# Mutating a nanobody against a Gemella DUF961 protein

The starting design is a 112-residue nanobody (VHH) that finds no reliable position on its target, a DUF961 family protein from Gemella. All structures and outcomes here are a structural model's predictions, plausible but untested.

Target: MRFNKIVVDVEKMLGNLKFTKSRSKDRYGFPGQKEYIVTLYSDKVGETFDVVFLKEVNFEPDTPVELVGEVTLKVSAVELKQGELERIDLLHKISAEDIKRKGSAVVGNDKK

Starting nanobody: EVQLVESGGGLVQAGGSLRLSCVASGITSSMFLMAWYRQPPGNERDWVATIFGDFPIYADSVKGRFTVSRDNAKNTLYLQMNSLEPEDTATYYCWDVFRYIWGQGTLVTVSS

Computed backbone of the complex, before any changes:
Amino acid sequence: MRFNKIVVDVEKMLGNLKFTKSRSKDRYGFPGQKEYIVTLYSDKVGETFDVVFLKEVNFEPDTPVELVGEVTLKVSAVELKQGELERIDLLHKISAEDIKRKGSAVVGNDKK
Amino acid sequence: EVQLVESGGGLVQAGGSLRLSCVASGITSSMFLMAWYRQPPGNERDWVATIFGDFPIYADSVKGRFTVSRDNAKNTLYLQMNSLEPEDTATYYCWDVFRYIWGQGTLVTVSS
């Protein structure tokens, strides 16, 4: 482990969250598995950010949502070298266990 | 588009202090999740500090000596470096996590 992680106080650090979109991609190194990149808007940040889940997440755009479970920021550096080129991927990832409509007891997708 | 420009590097004697600045230019929104990294000559790039809103976290090697701070009105990230040691010699980079943007770096040389 190269870095510590920060437990995120969502209300204090990110404020209110709205669902923007989600997309899927194949999970690197796990053929047949997908990961779902969920884009959320933070009112305190004034920007969007991504959270990755291993289950499909679908809400209508601008749906208020909450992150479920411990929310963390992981900070790491991954150095990539290929021939004479050097790249550094800097991973600041926000992670959560699940997501739900704000105020709902039911996690996951909107079930209206 | 947003660009980050570091400044404040230079030559300093061991035990001295420097303050680095990282100014965001372009369309402005919060610099809410920012990081400092450094690359010593001939070595790997290392994480130095991260600020998430008002919550800083530091690498063990700089705790108590370095302070990260932010002035949102000026779109500027700071790194106050005190009690500098020759091992702090490196090119220092700022990183905007939500926008995925590097600065170009500023060189700090600490002489014994």
């Amino acid at each position: 482990m190269r870095f510590n992680k920060i437990v995120v106080d969502v209300e204090k650090m990110l404020g209110n969250l709205k669902f923007t979109k989600s997309r899927s991609k194949d999970r690197y190194g796990f053929p047949g598995q997908k990961e779902y990149i969920v884009t959320l808007y933070s009112d305190k940040v004034g920007e969007t950010f991504d959270v990755v889940f291993l289950k499909e997440v679908n809400f209508e755009p601008d749906t208020p949502v909450e992150l479920v479970g411990e929310v963390t920021l992981k900070v790491s550096a991954v150095e990539l070298k290929q021939g004479e080129l050097e790249r550094i991927d800097l991973l600041h990832k926000i992670s959560a266990e699940d997501i739900k409509r704000k105020g709902s007891a039911v996690v996951g997708n909107d079930k209206k | 588009e947003v660009q980050l420009v570091e400044s404040g590097g230079g030559l300093v004697q061991a035990g001295g202090s420097l303050r680095l600045s990282c100014v965001a230019s372009g369309i402005t929104s919060s610099m809410f999740l920012m990081a400092w990294y450094r690359q010593p000559p001939g070595n790997e790039r290392d994480w130095v500090a991260t600020i998430f809103g008002d919550f800083p976290i530091y690498a063990d090697s700089v705790k108590g000596r370095f302070t990260v701070s932010r002035d949102n009105a000026k779109n500027t990230l700071y790194l106050q470096m005190n009690s500098l040691e020759p091992e702090d010699t490196a090119t220092y980079y700022c990183w905007d996590v939500f926008r995925y943007i590097w600065g170009q770096g500023t060189l700090v040389t600490v002489s014994s």

Residues are numbered sequentially along each chain, not by an antibody scheme. Every mutation is in the nanobody and is made on the current lead, the best design so far.

## Phenylalanine 32 to tyrosine

Q: Is predicted binding worse or better with phenylalanine 32 to tyrosine?

A: Better. The nanobody now has a defined position, with Tyr32 in its CDR1 loop resting against the target's Met13, Lys44 and Val45. The added hydroxyl may suit this partly polar patch, though no specific hydrogen bond explains the gain. This design becomes the current lead.

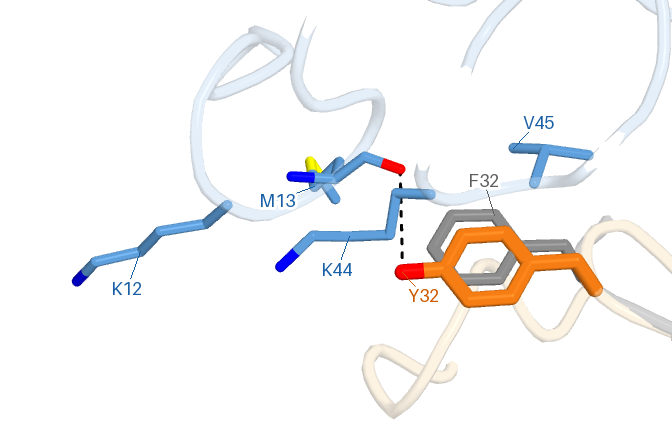
Phenylalanine 32 to tyrosine, with the old side chain gray, the new one orange, and the target's Lys12, Met13, Lys44 and Val45 blue. Only one of the repeated predictions is pictured each time, with dashes for its possible hydrogen bonds; the text counts only contacts that most of the models share.

## Serine 29 to proline

Q: Does modelled binding drop with serine 29 to proline?

A: Yes, it drops. Ser29 in CDR1 has no stable contact to lose, yet with proline the model cannot place the nanobody reliably. Proline restricts the backbone and may disturb the loop's shape.

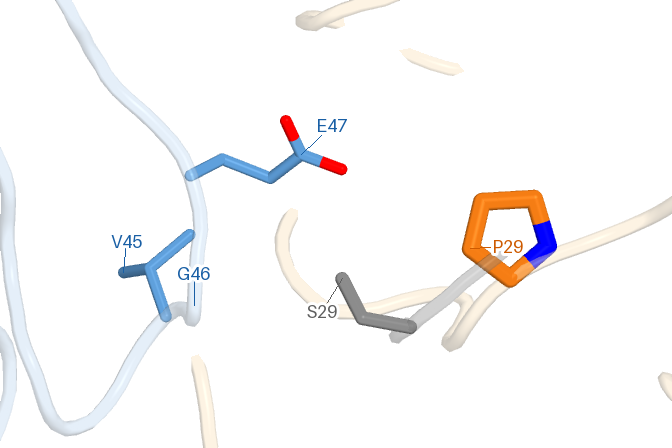
Serine 29 to proline, with the target's Val45, Gly46 and Glu47.

## Phenylalanine 52 to asparagine

Q: After phenylalanine 52 to asparagine, is the nanobody expected to bind more or less avidly?

A: Far less avidly, it seems. Phe52 in CDR2 nestles among the target's Val8, Met13, Leu14 and Leu73. With asparagine no dependable binding position remains, probably because a small polar amide cannot fill this greasy hollow.

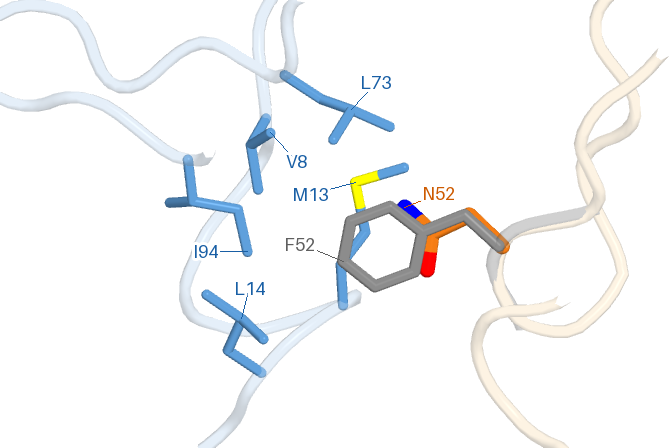
Phenylalanine 52 to asparagine, overlaid on the earlier design's pose, with the target's Val8, Met13, Leu14, Leu73 and Ile94.

## Leucine 33 to phenylalanine

Q: Is computed binding worse or better with leucine 33 to phenylalanine?

A: Worse. Leu33 in CDR1 leans on the target's Leu73, while the phenylalanine design has no settled placement. Both side chains are hydrophobic, so the ring's bulk or shape is the likely problem.

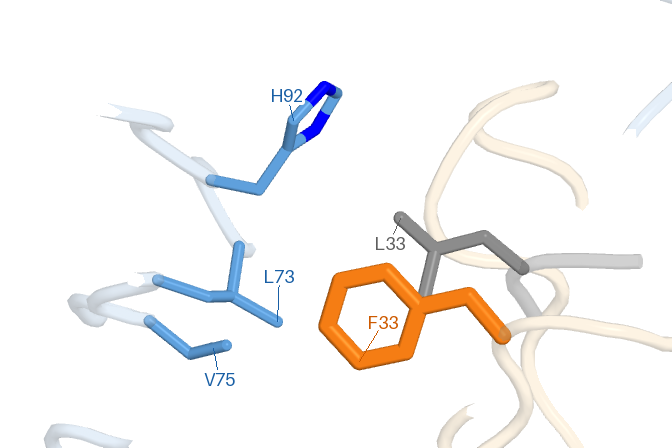
Leucine 33 to phenylalanine, with the target's Leu73, Val75 and His92.

## Tyrosine 100 to lysine

Q: Judge tyrosine 100 to lysine: does predicted binding drop?

A: No, it climbs. Tyr100 in CDR3 only grazes the target's Asp50 and Asp89, whereas lysine lies against Asp89 and forms a salt bridge, a natural match for this acidic spot.

Elsewhere, the nanobody's Phe52 reaches target Ile94 and its Trp102 reaches Leu80. Its Tyr37 leaves target Leu91, and its Asp46 comes near the like-charged Glu79. Lys100 joins Tyr32 in the current lead.

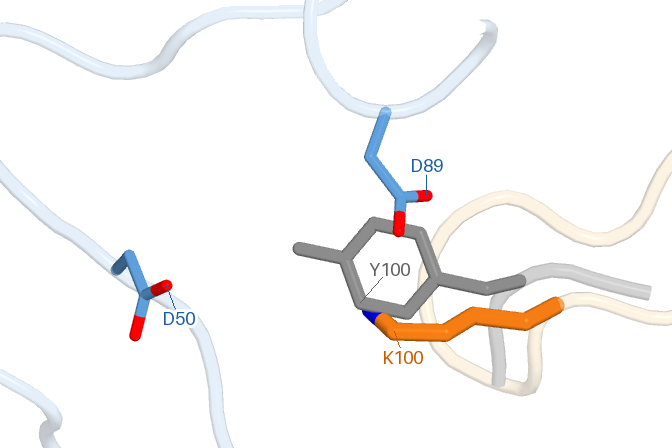
Tyrosine 100 to lysine, with the target's Asp50 and Asp89.

## Phenylalanine 52 to threonine

Q: After phenylalanine 52 to threonine, is modelled binding more or less avid?

A: Much less avid. The ring now touches the target's Val8, Met13, Leu14, Leu73 and Ile94, and with threonine the arrangement of the complex becomes uncertain. Like asparagine, threonine is probably too short and polar for this hollow.

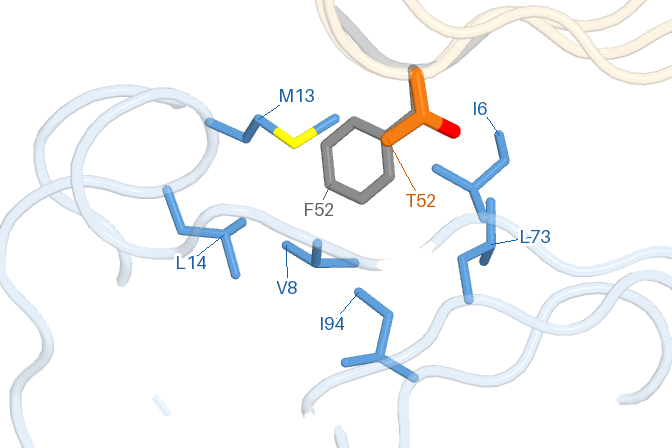
Phenylalanine 52 to threonine, overlaid on the earlier design's pose, with the target's Ile6, Val8, Met13, Leu14, Leu73 and Ile94.

## Phenylalanine 55 to isoleucine

Q: Is expected binding worse or better with phenylalanine 55 to isoleucine?

A: Better. Both side chains at this CDR2 position sit against the target's Ile6 and Met13, so the contacts do not explain the difference. The compact, branched isoleucine may simply fit more comfortably. Ile55 is carried forward.

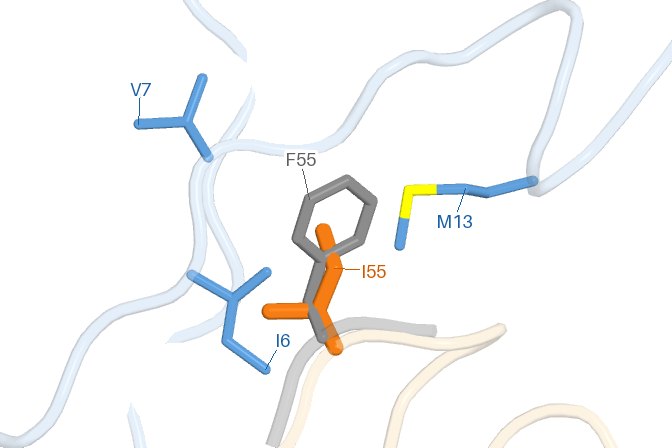
Phenylalanine 55 to isoleucine, with the target's Ile6, Val7 and Met13.

## Serine 30 to asparagine

Q: Does computed binding fall with serine 30 to asparagine?

A: No, it holds roughly steady. Ser30 in CDR1 has no consistent partner, and asparagine merely brushes the target's Lys44 and Val45, apparently too lightly to matter. The current lead keeps serine.

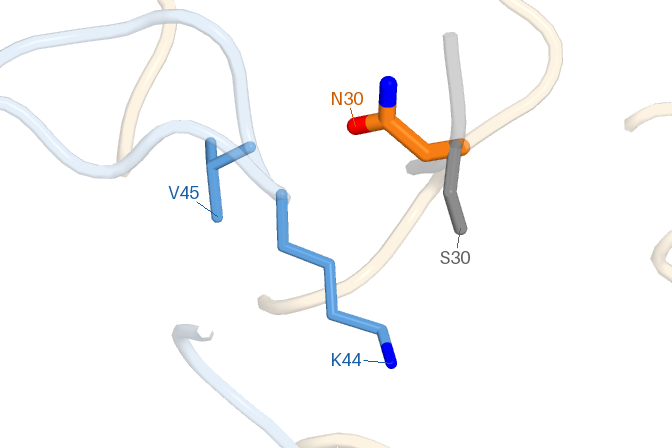
Serine 30 to asparagine, with the target's Lys44 and Val45.

## Arginine 99 to lysine

Q: After arginine 99 to lysine, is the nanobody predicted to bind more or less avidly?

A: Apparently neither; binding looks about the same. Both residues at this CDR3 position lie against the target's Glu47 and form a salt bridge with it, suggesting that either positive side chain serves. The nanobody's Ile57 also picks up target Lys5, with no evident benefit. Arginine stays.

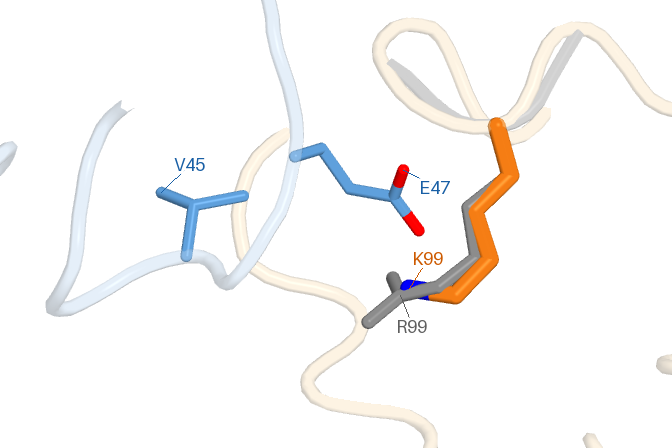
Arginine 99 to lysine, with the target's Val45 and Glu47.

## Threonine 50 to asparagine

Q: Is modelled binding worse or better with threonine 50 to asparagine?

A: Far worse. Thr50 in CDR2 fits against the target's Val75 and His92 and hydrogen-bonds to the histidine. With asparagine, the nanobody has no reliable placement. An amide can also hydrogen-bond, but it probably cannot mimic threonine's closely spaced hydroxyl and methyl groups.

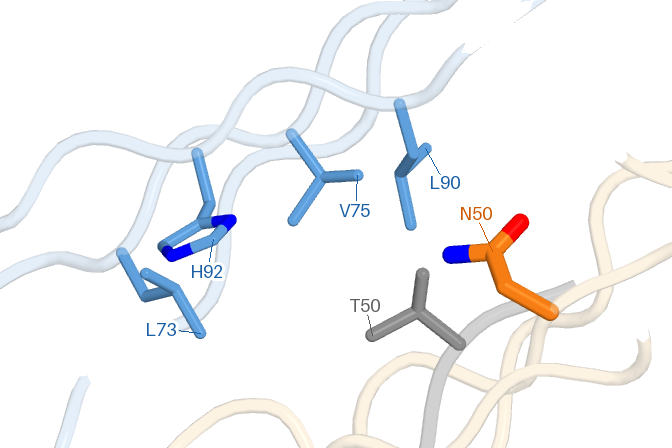
Threonine 50 to asparagine, with the target's Leu73, Val75, Leu90 and His92.

## Lysine 100 to proline

Q: Judge lysine 100 to proline: does expected binding drop?

A: Yes, sharply. Lys100 pairs with the target's Asp89, while the proline design loses its defined position altogether. Proline cannot form that salt bridge, and since uncharged tyrosine still allows docking, it probably also distorts CDR3.

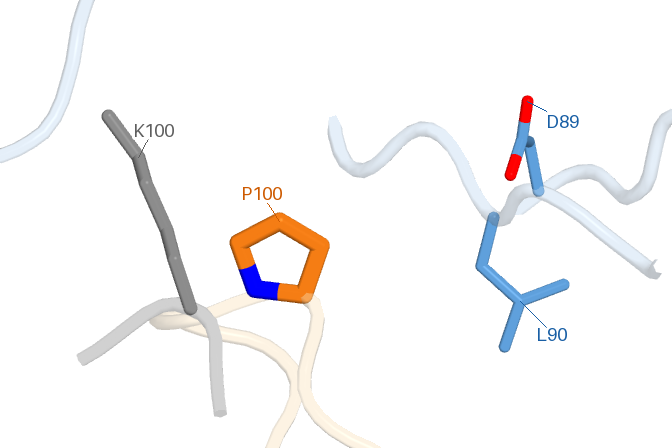
Lysine 100 to proline, with the target's Asp89 and Leu90.

## Methionine 31 to valine

Q: After methionine 31 to valine, is computed binding more or less avid?

A: More avid, it seems. Met31 in CDR1 makes no lasting contact, but valine tucks against the target's Met13 and Lys44. The nanobody's Ser29 now meets target Val45, its Ser30 forms a backbone-to-backbone hydrogen bond with Lys44, and its Ile57 touches Lys5. Meanwhile its Tyr32 gives up Met13 and Val45.

The shorter side chain seems to let the loop settle differently on the target. Val31 enters the current lead.

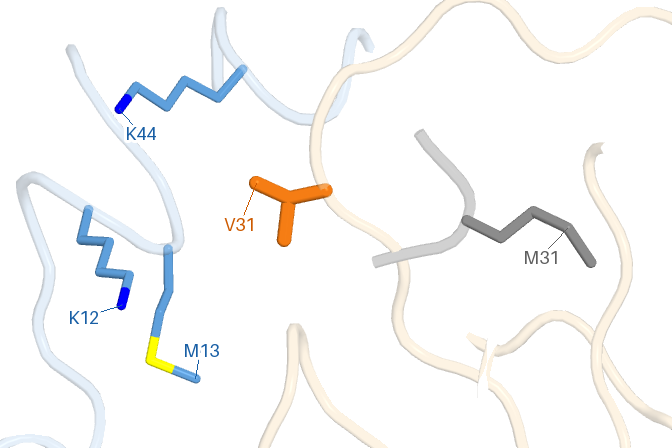
Methionine 31 to valine, with the old binder overlaid on the new pose, and the target's Lys12, Met13 and Lys44.

## Phenylalanine 52 to methionine

Q: Is predicted binding worse or better with phenylalanine 52 to methionine?

A: Worse. Methionine keeps the target's Val8, Met13 and Leu73 but misses Leu14, which the nanobody's Phe98 touches instead. In CDR1, Tyr32 gains target Lys44, but the Ser30 backbone bond goes, as do Ser29's contact with Val45 and Val31's with Met13.

Methionine costs less than asparagine or threonine, suggesting that hydrophobicity helps here and the ring fills the space best.

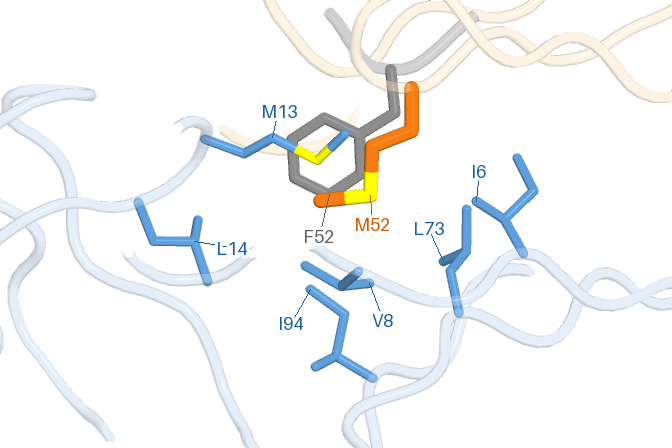
Phenylalanine 52 to methionine, with the target's Ile6, Val8, Met13, Leu14, Leu73 and Ile94.

## Serine 29 to leucine

Q: Does modelled binding decline with serine 29 to leucine?

A: Yes, it declines. Ser29 now rests on the target's Val45, whereas leucine finds no steady partner. The Ser30 backbone bond disappears, and the nanobody's Val31 and Ile55 both leave target Met13. New contacts from its Tyr32 to Val45 and Phe98 to Leu14 do not compensate. Together with the proline result, this suggests the loop prefers a small, unconstrained residue here.

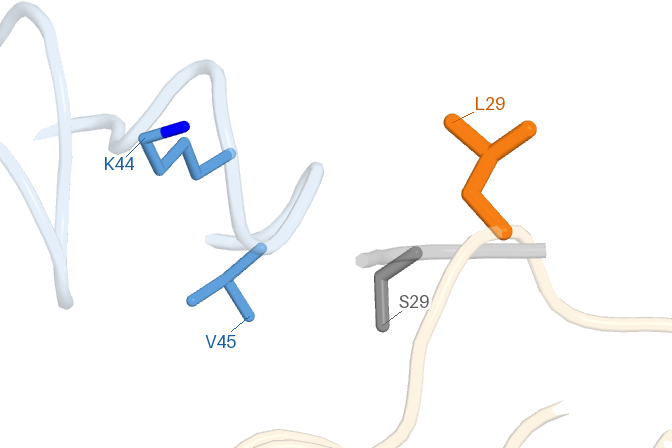
Serine 29 to leucine, with the target's Lys44 and Val45.

## Phenylalanine 98 to leucine

Q: After phenylalanine 98 to leucine, is the nanobody expected to bind more or less avidly?

A: Far less avidly. Phe98 in CDR3 spans the target's Val45, Glu47, Phe49 and Ile94, while leucine reaches only Val45 and Phe49 and probably underfills the site. In CDR1, Tyr32 gains target Lys44, but Ser29 loses Val45, Val31 loses Met13, and the Ser30 backbone bond breaks.

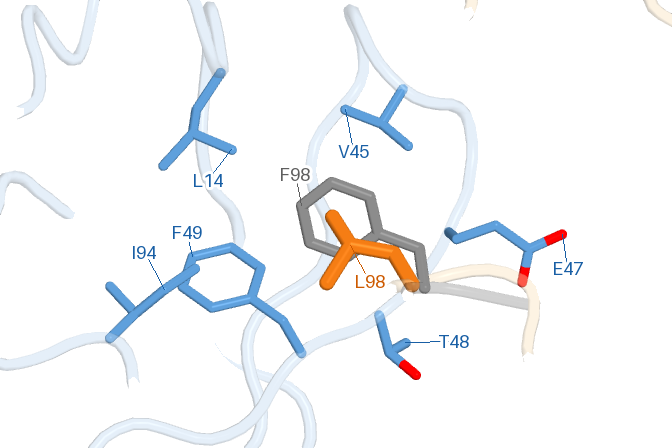
Phenylalanine 98 to leucine, with the target's Leu14, Val45, Glu47, Thr48, Phe49 and Ile94.

## Phenylalanine 98 to tryptophan

Q: Is computed binding worse or better with phenylalanine 98 to tryptophan?

A: Far worse. Tryptophan keeps all of phenylalanine's partners and adds the target's His92, while the nanobody's Tyr37 gains target Leu90. However, Ser29 leaves target Val45, Val31 leaves Lys44, and the Ser30 backbone bond is lost. Both a smaller and a larger side chain unsettle CDR1, so this site seems to demand a close fit.

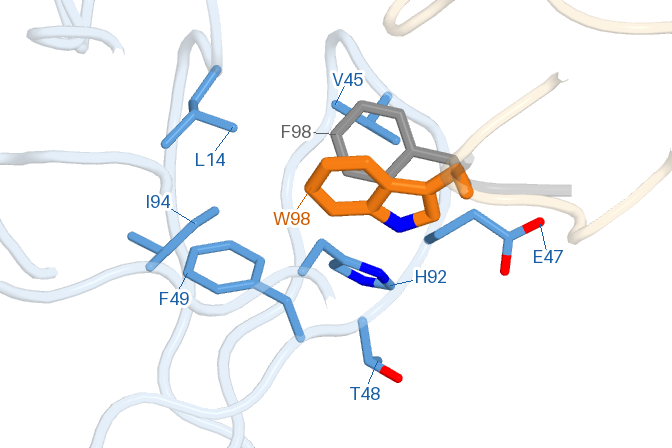
Phenylalanine 98 to tryptophan, with the target's Leu14, Val45, Glu47, Thr48, Phe49, His92 and Ile94.

## The resulting nanobody

The best design overall combines phenylalanine 32 to tyrosine, tyrosine 100 to lysine, phenylalanine 55 to isoleucine and methionine 31 to valine. It is predicted to bind far better than the start, with a well-defined interface.

Final nanobody: EVQLVESGGGLVQAGGSLRLSCVASGITSSVYLMAWYRQPPGNERDWVATIFGDIPIYADSVKGRFTVSRDNAKNTLYLQMNSLEPEDTATYYCWDVFRKIWGQGTLVTVSS

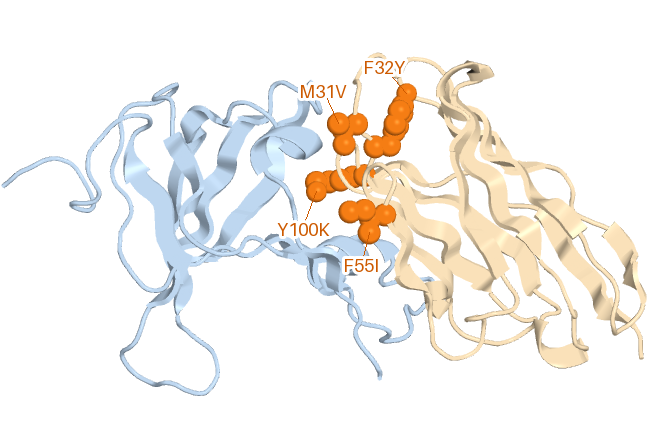
The whole final complex, with the target pale blue, the binder pale orange and the side chains that differ from the start as orange spheres.

## What this target wants from a binder

The predictions favor closely fitted hydrophobic side chains: phenylalanine at binder position 52 among target Val8, Met13, Leu14 and Leu73, and another at 98 against Val45, Glu47, Phe49 and Ile94. Around them, the binder does best with Val31 and Ile55 on target Met13, Leu33 on Leu73, and Thr50 hydrogen-bonded to His92.

They also favor positive charge facing the target's acids, with arginine or lysine at 99 for Glu47 and lysine at 100 for Asp89. In CDR1, serine at 29 accompanies a backbone bond from Ser30 to target Lys44. Tyr32 helps early, though it ends without a steady contact.

The binder's framework contributes too, although no mutation tests it. Its Tyr37, Arg45 and Trp102 meet the target around Leu80, Leu85 and Ile88, and its Trp47 covers Val75 and Ala77.

The predictions argue against proline at 29 or 100, small polar residues at 52, asparagine at 50, extra bulk at 29 or 33, and a smaller or larger side chain at 98.